Side-chain recognition between a minibinder and a BrnT family toxin

The target was a bacterial toxin of the BrnT family, whose members belong to toxin–antitoxin systems.

Target sequence, possibly a single domain of the protein: MRIKFDPIKDAKNIAERGLPFSLVEDLDWETAIAREDRRKDYGERRVLVLAYLGSRLHAAVVTYQDGAVHVISLRKAHWKEVDWYEQQKGRQDSPAG

The site lay near the target's amino terminus, on a largely helical surface that mixed nonpolar and charged side chains and included adjoining strand and loop residues. The binder was a helical miniprotein of 63 residues.

Starting sequence: EEEEELIKKLIKEMKKKGFKPPLIKAFYKAFRELLEMSKKGKLSKKEVQKAIELFKAYFKKAQ

Co-folded model of the target and the binder:
Amino acid sequence: MRIKFDPIKDAKNIAERGLPFSLVEDLDWETAIAREDRRKDYGERRVLVLAYLGSRLHAAVVTYQDGAVHVISLRKAHWKEVDWYEQQKGRQDSPAG
Amino acid sequence: EEEEELIKKLIKEMKKKGFKPPLIKAFYKAFRELLEMSKKGKLSKKEVQKAIELFKAYFKKAQ
């Protein structure tokens, strides 16, 4: 996986959250759930990815450009995002529902 | 160049302070991207210095 990012935004995220954007490489992509991020008009298609980093669910906003993953933000997931994520996995694990 | 030596010194200090390897790897990549953008002329010297100061601030706070 090739990761690209704005070094200034990365430095700010490190200072504020302690999460370098390159940690996106270490997300559990096998169990990740992604959806198009339509919270705002960004002028580009952004994808919100919910995936575990170790034992904690994280939220990453990325775009796909030039065969690379461009990281826009990385943070710990909010409790409502954890709930939503687990609901989606429950549906996958219970195909009769 | 001189910025690459600064990266090596910072990584050495991170290891000395007990940072775990995944975080050290992530910081190294952050510095490498910063330098590549600077070499391509896509970051000014002022922007590079700002990013370094943000990294230093986190480094001090984390210890």

All structures and effects described here were predicted, and no binding measurements were involved. In each trial a script mutated the baseline, meaning the best design so far, and the variant was compared with it. Mutations always refer to the binder. The first baseline was the starting design, which could not be placed reliably on the target.

Trial 1. F27Y added a hydroxyl to an aromatic ring in the binder's second helix, and Y58F removed one in its third. Neither original residue had an assignable partner. Following these mutations, predicted binding to the target was reduced, and the baseline was kept. The variant also lacked a dependable pose, so contacts offered no explanation.

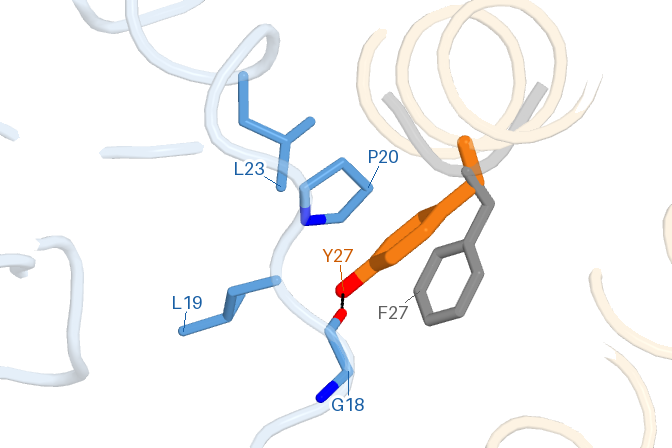
F27Y is shown near target Gly18, Leu19, Pro20 and Leu23, with the old side chain gray, the new one orange and target residues blue. Dashes in these pictures mark polar contacts in a single prediction; only those that persist from model to model count as bonds in the text.

Trial 2. L23R and E33D in the second helix were combined with E47P and K50Y in the third, all at positions without established contacts. The variant behaved in the model as a compromised binder and was discarded. Its placement remained uncertain. Proline lacks the amide hydrogen used in helical hydrogen bonding and may have disturbed the third helix, although its effect was not isolated.

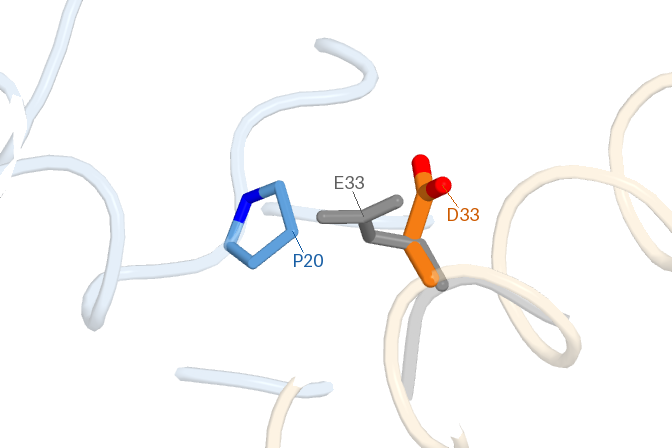
E33D is shown with target Pro20.

Trial 3. P22I, A26I, F27L and L54M reshaped four nonpolar side chains whose partners were unknown. There was reason to expect that the set made binding weaker, and it was not retained. No reliable complex emerged to show which change of shape mattered.

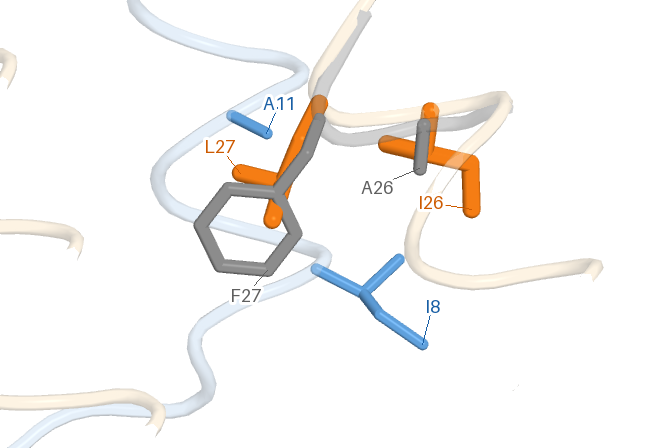
A26I and F27L are shown with target Ile8 and Ala11.

Trial 4. E33R reversed a charge on the second helix, while A51V enlarged a small side chain on the third. Neither position had defined contacts. Following the two mutations, computed binding was reduced, and the starting design remained the baseline. The variant's orientation on the target was too uncertain to suggest a cause.

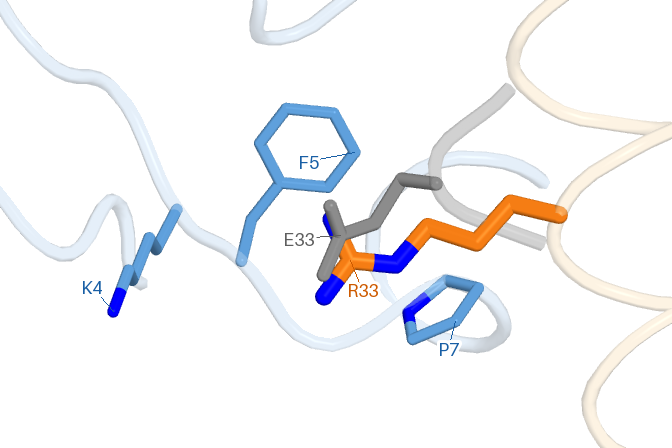
E33R is shown with target Lys4, Phe5 and Pro7.

Trial 5. A26F added a ring, K29E reversed a charge, and L34I and L43I moved side-chain branches closer to the backbone, the latter in a loop. What the original residues touched was unresolved. This variant was modelled as a poorer binder and was set aside. It too had no trustworthy pose, leaving the effects of bulk, charge and branching inseparable.

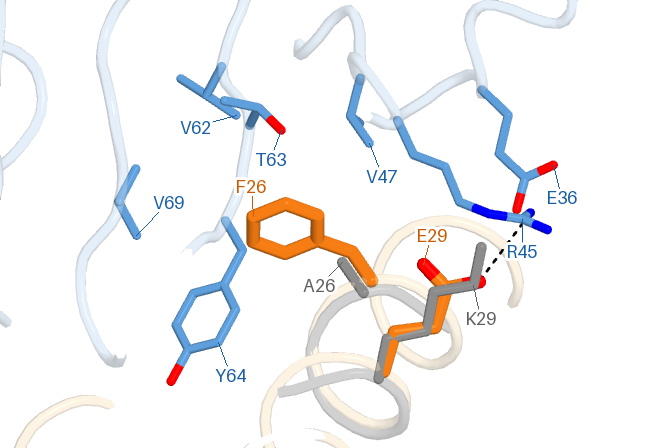
A26F and K29E are shown with target residues including Glu36, Arg45, Val47 and Tyr64.

Trial 6. K25A removed a positive charge, and Y58N replaced an aromatic ring with a small amide, again at positions with no known partners. The pair was expected to make binding weaker and was dropped. No interface could be assigned. Asparagine's low preference for helices may have contributed.

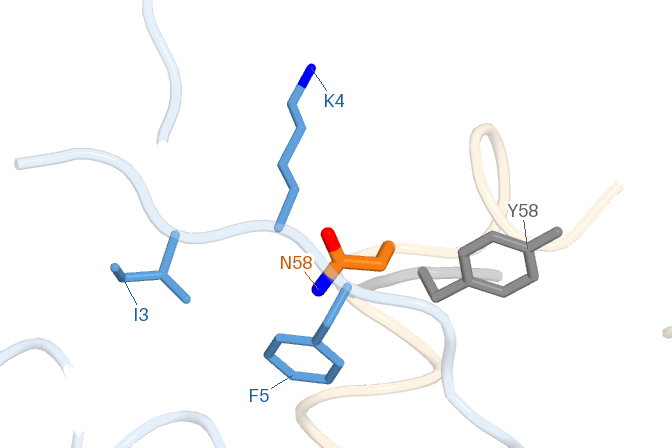
Y58N is shown with target Ile3, Lys4 and Phe5.

Trial 7. F27V, K29N, E33R and K50E shrank a nonpolar side chain and redistributed charge over two helices. None of the replaced residues had settled contacts. Following these mutations, modelled binding was reduced, so the baseline stood. The variant found no convincing position on the target, and the loss went unexplained.

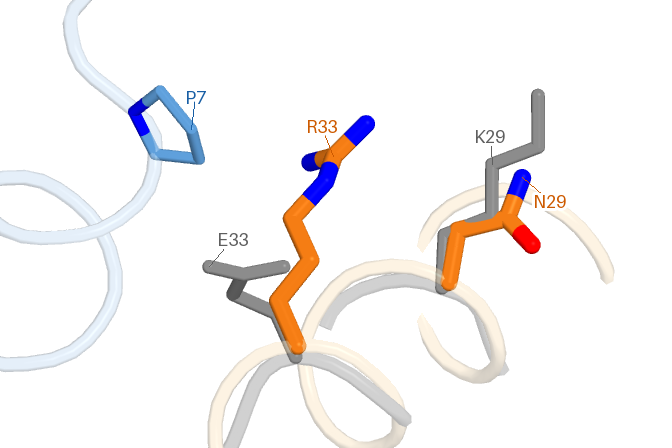
E33R and K29N are shown with target Pro7.

Trial 8. E33R and K50E were now combined with L34V and K61R, still at positions without assignable partners. The variant behaved in the prediction as a greatly improved binder and became the baseline. It adopted a well-defined pose, in which binder Arg33 lay against target Phe5 and Pro7 and hydrogen-bonded to the Phe5 backbone. Binder Arg61 hydrogen-bonded to the backbone of target Ala15. The binder's Val34 only grazed target Pro7, as its Glu50 did target Ile8 and Lys12. Arginine offers both a long stem for packing and donors for backbone carbonyls, so the two arginines plausibly anchored their respective helices. Yet E33R had appeared in trials 4 and 7, and K50E in trial 7, without a gain. The outcome therefore seemed to depend on the combination, and no single mutation could be credited.

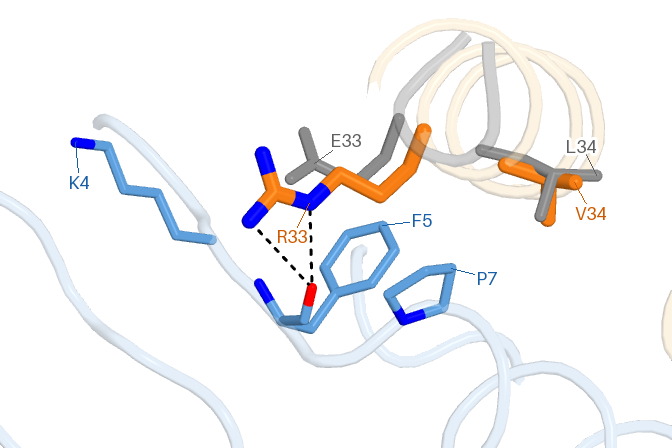
E33R and L34V are shown with target Lys4, Phe5 and Pro7.

Trial 9. K29N replaced a lysine that rested on target Ser22 and formed a salt bridge with target Glu25. L54E replaced a leucine that packed against target Ala11, Lys12 and Ala15. There was reason to expect much weaker binding, and neither mutation was kept. The variant could no longer be placed reliably. Loss of the ion pair and the cost of burying a carboxylate against two alanines were both plausible causes.

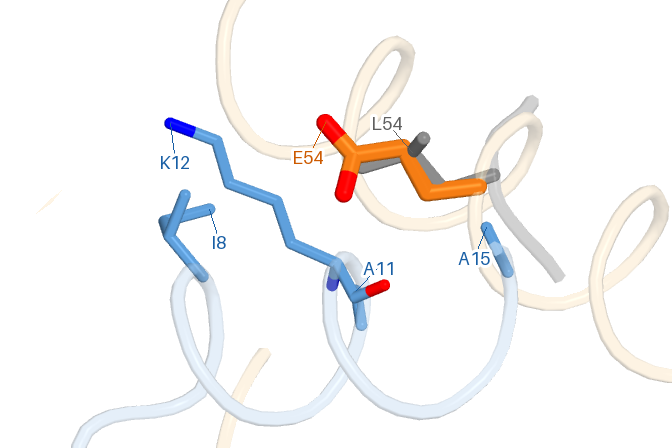
L54E is shown with target Ile8, Ala11, Lys12 and Ala15.

Trial 10. A51N changed an alanine in slight contact with target Ile8 and Ala11, and R61F changed the arginine bonded to the backbone of target Ala15. Following these mutations, predicted binding was sharply reduced, and the baseline was unchanged. The pose became uncertain. A phenylalanine side chain cannot donate that hydrogen bond, and asparagine probably suited the nonpolar neighbours poorly, but either change could have dominated.

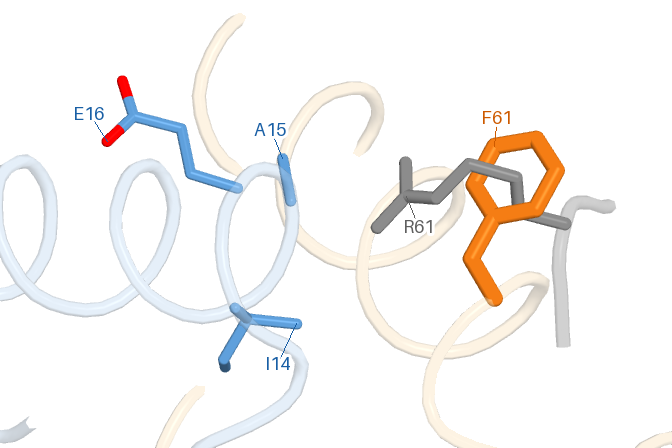
R61F is shown with target Ile14, Ala15 and Glu16.

Trial 11. R33F, V34Y, L54F and F55S introduced three aromatic rings and removed one. On the target, the original arginine had engaged Phe5 and Pro7, the valine had brushed Pro7, the leucine had covered Ala11, Lys12 and Ala15, and the phenylalanine had met Ala11 and Ile14. The variant behaved computationally as a severely compromised binder and was rejected. No dependable pose remained. The new rings may have crowded the interface, while the arginine's hydrogen bond and the old ring's packing surface were forfeited.

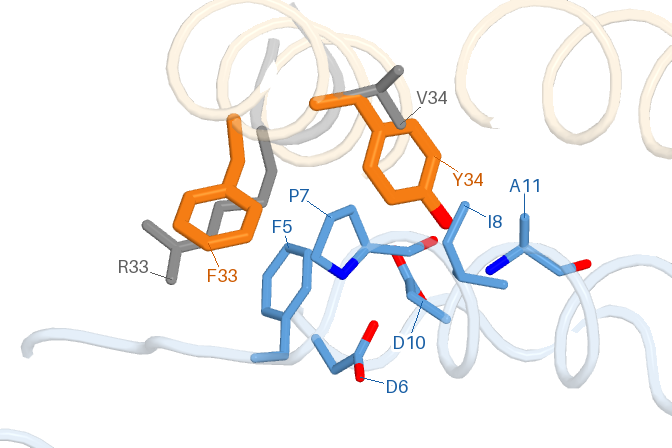
R33F and V34Y are shown with target residues including Phe5, Pro7, Asp10 and Ala11.

Trial 12. V34I added one carbon to a side chain at the edge of target Pro7, and R61K restored lysine where arginine had bonded to the backbone of target Ala15. The pair was expected to make binding far weaker and was not carried forward. Although both exchanges were chemically conservative, the defined pose was lost. These were the two positions first given their baseline residues in trial 8, so at least one appeared important. Space at binder position 34 may have been tight, or lysine may have lacked arginine's reach and bonding geometry.

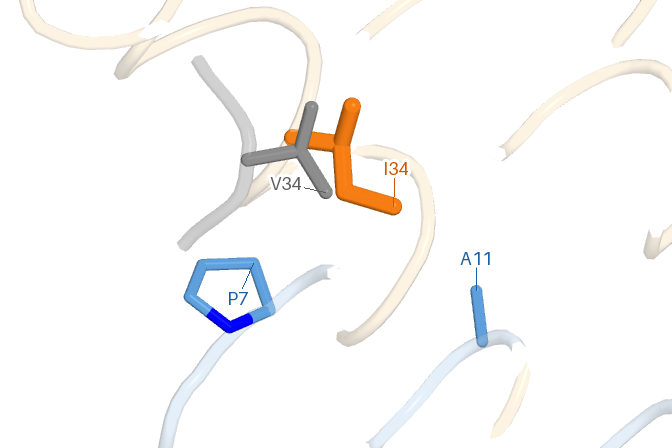
V34I is shown with target Pro7 and Ala11.

Trial 13. A30S added a hydroxyl to an alanine that lightly touched target Asp10 and Ile14. K60A shortened a lysine with no persistent target contact. Following these mutations, predicted binding was enhanced, and both entered the baseline. Binder Ser30 formed a hydrogen bond with target Asp10, while binder Ala60 still had no steady partner. Serine probably helped by supplying a donor to the carboxylate with little added bulk, although an indirect benefit from the helix-favoring alanine could not be excluded.

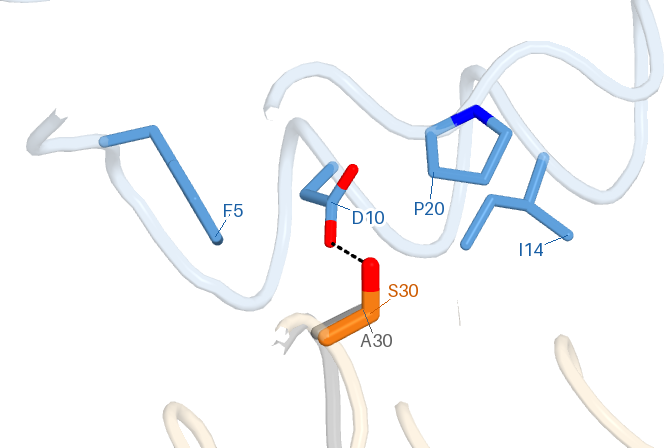
A30S is shown with target Phe5, Asp10, Ile14 and Pro20.

Trial 14. E50D shortened a glutamate in marginal contact with target Ile8 and Lys12, and L54A truncated the leucine spanning target Ala11, Lys12 and Ala15. The variant was modelled as a much poorer binder and was discarded. Here the contacts could still be read: binder Asp50 had no lasting partner, and binder Ala54 reached only target Ala11. Lost packing along the target helix was the likeliest cause, though the shorter acid may have added to it.

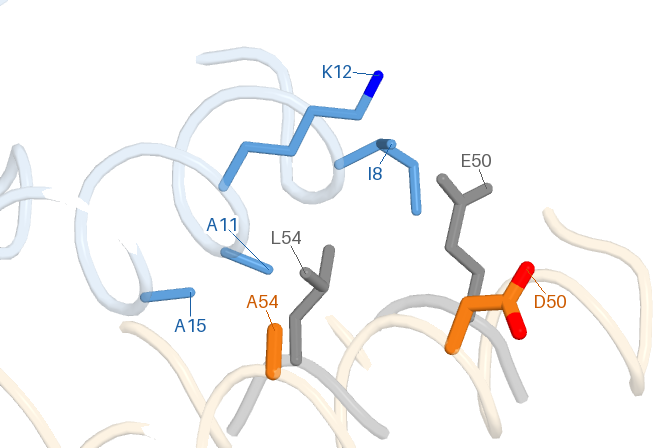
L54A and E50D are shown with target Ile8, Ala11, Lys12 and Ala15.

Trial 15. P22F, S30M, R33M and F55Y were made together. On the target, the proline had skimmed Leu23, the serine had bonded to Asp10, the arginine had engaged Phe5 and Pro7, and the phenylalanine had lain against Ala11 and Ile14. There was reason to expect far weaker binding, and the baseline was retained. The variant had no reliable placement. The methionines could not donate the former hydrogen bonds, and tyrosine may have brought a hydroxyl into nonpolar surroundings, but the individual costs were unresolved.

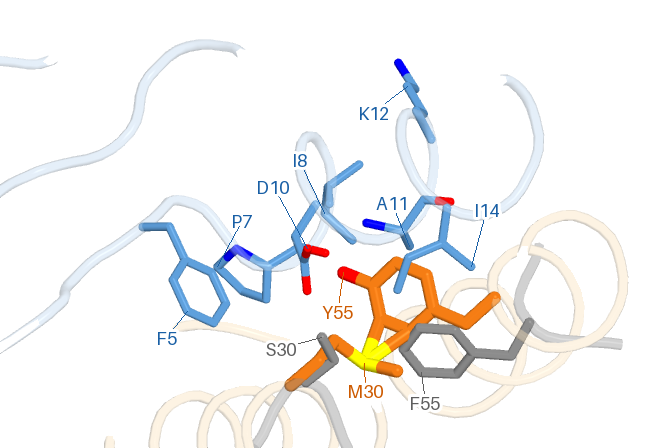
F55Y and S30M are shown with target residues including Phe5, Asp10, Ala11 and Ile14.

Trial 16. M37F replaced a methionine lying against target Pro7, and A51V enlarged the alanine that just reached target Ile8 and Ala11. Following these mutations, computed binding was enhanced, and both were adopted. Binder Phe37 kept the contact with target Pro7, binder Val51 packed more fully against target Ile8 and Ala11, and binder Arg33 gained contact with target Lys4. Aromatic rings often pair well with proline, and valine may have filled space that alanine left open. A51V had also been part of the unsuccessful trial 4, suggesting that any benefit required an established interface.

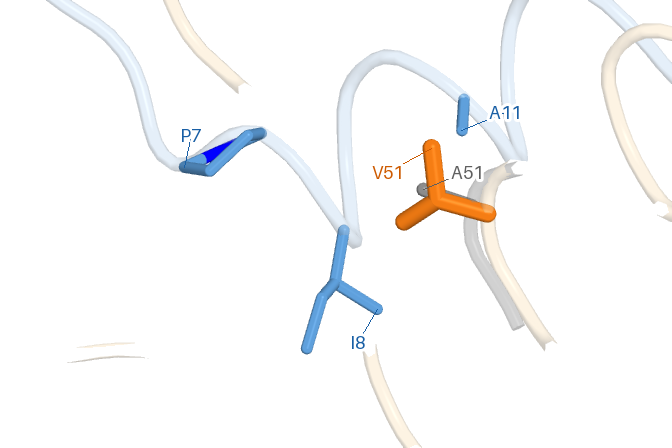
A51V is shown with target Pro7, Ile8 and Ala11.

The best design overall was that of trial 16, carrying A30S, E33R, L34V, M37F, K50E, A51V, K60A and K61R. It had a confidently modelled interface and was predicted to bind far better than the starting design.

Final sequence: EEEEELIKKLIKEMKKKGFKPPLIKAFYKSFRRVLEFSKKGKLSKKEVQEVIELFKAYFARAQ

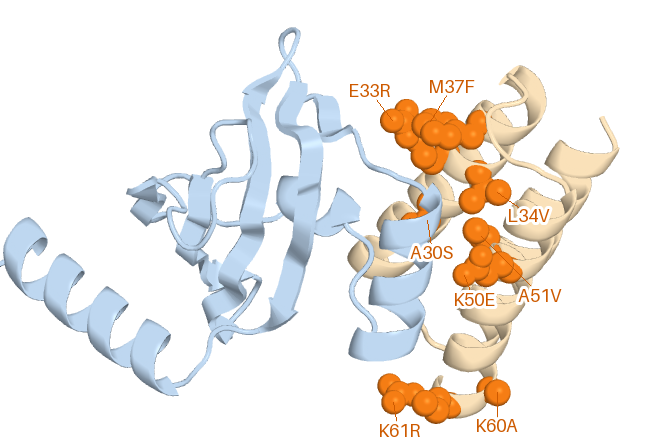
The final complex is shown with the target pale blue, the binder pale orange and the side chains that differ from the start as orange spheres.

For this target, the predictions favored a nonpolar face formed by the binder's second and third helices. Binder Phe37 and Leu43 covered target Pro7, while binder Leu43, Glu47 and Val51 met target Ile8. Binder Val51, Leu54 and Phe55 gathered around target Ala11, with the leucine extending to target Lys12 and Ala15. The rings of binder Phe27, Phe55 and Tyr58 shared target Ile14, and binder Leu23, Ala26 and Phe27 rested on target Pro20. Fit appeared to matter more than bulk: the preferred binder had aromatic rings at 37 and 55, valines at 34 and 51, and leucine at 54.

The predictions also favored a few well-placed polar groups on the binder: lysine at 29 for target Glu25, a small hydrogen-bond donor at 30 for target Asp10, and arginine at 33 for the backbone of target Phe5, despite the like charge of target Lys4 nearby. Binder Arg61 and Val34 were best kept together, although neither was among the main contacts of the final model. The predictions disfavored variants that removed these polar groups, added polarity at binder positions 51, 54 or 55, enlarged position 34, or resized position 54. Because every trial combined mutations, these preferences were better supported as a set than one by one.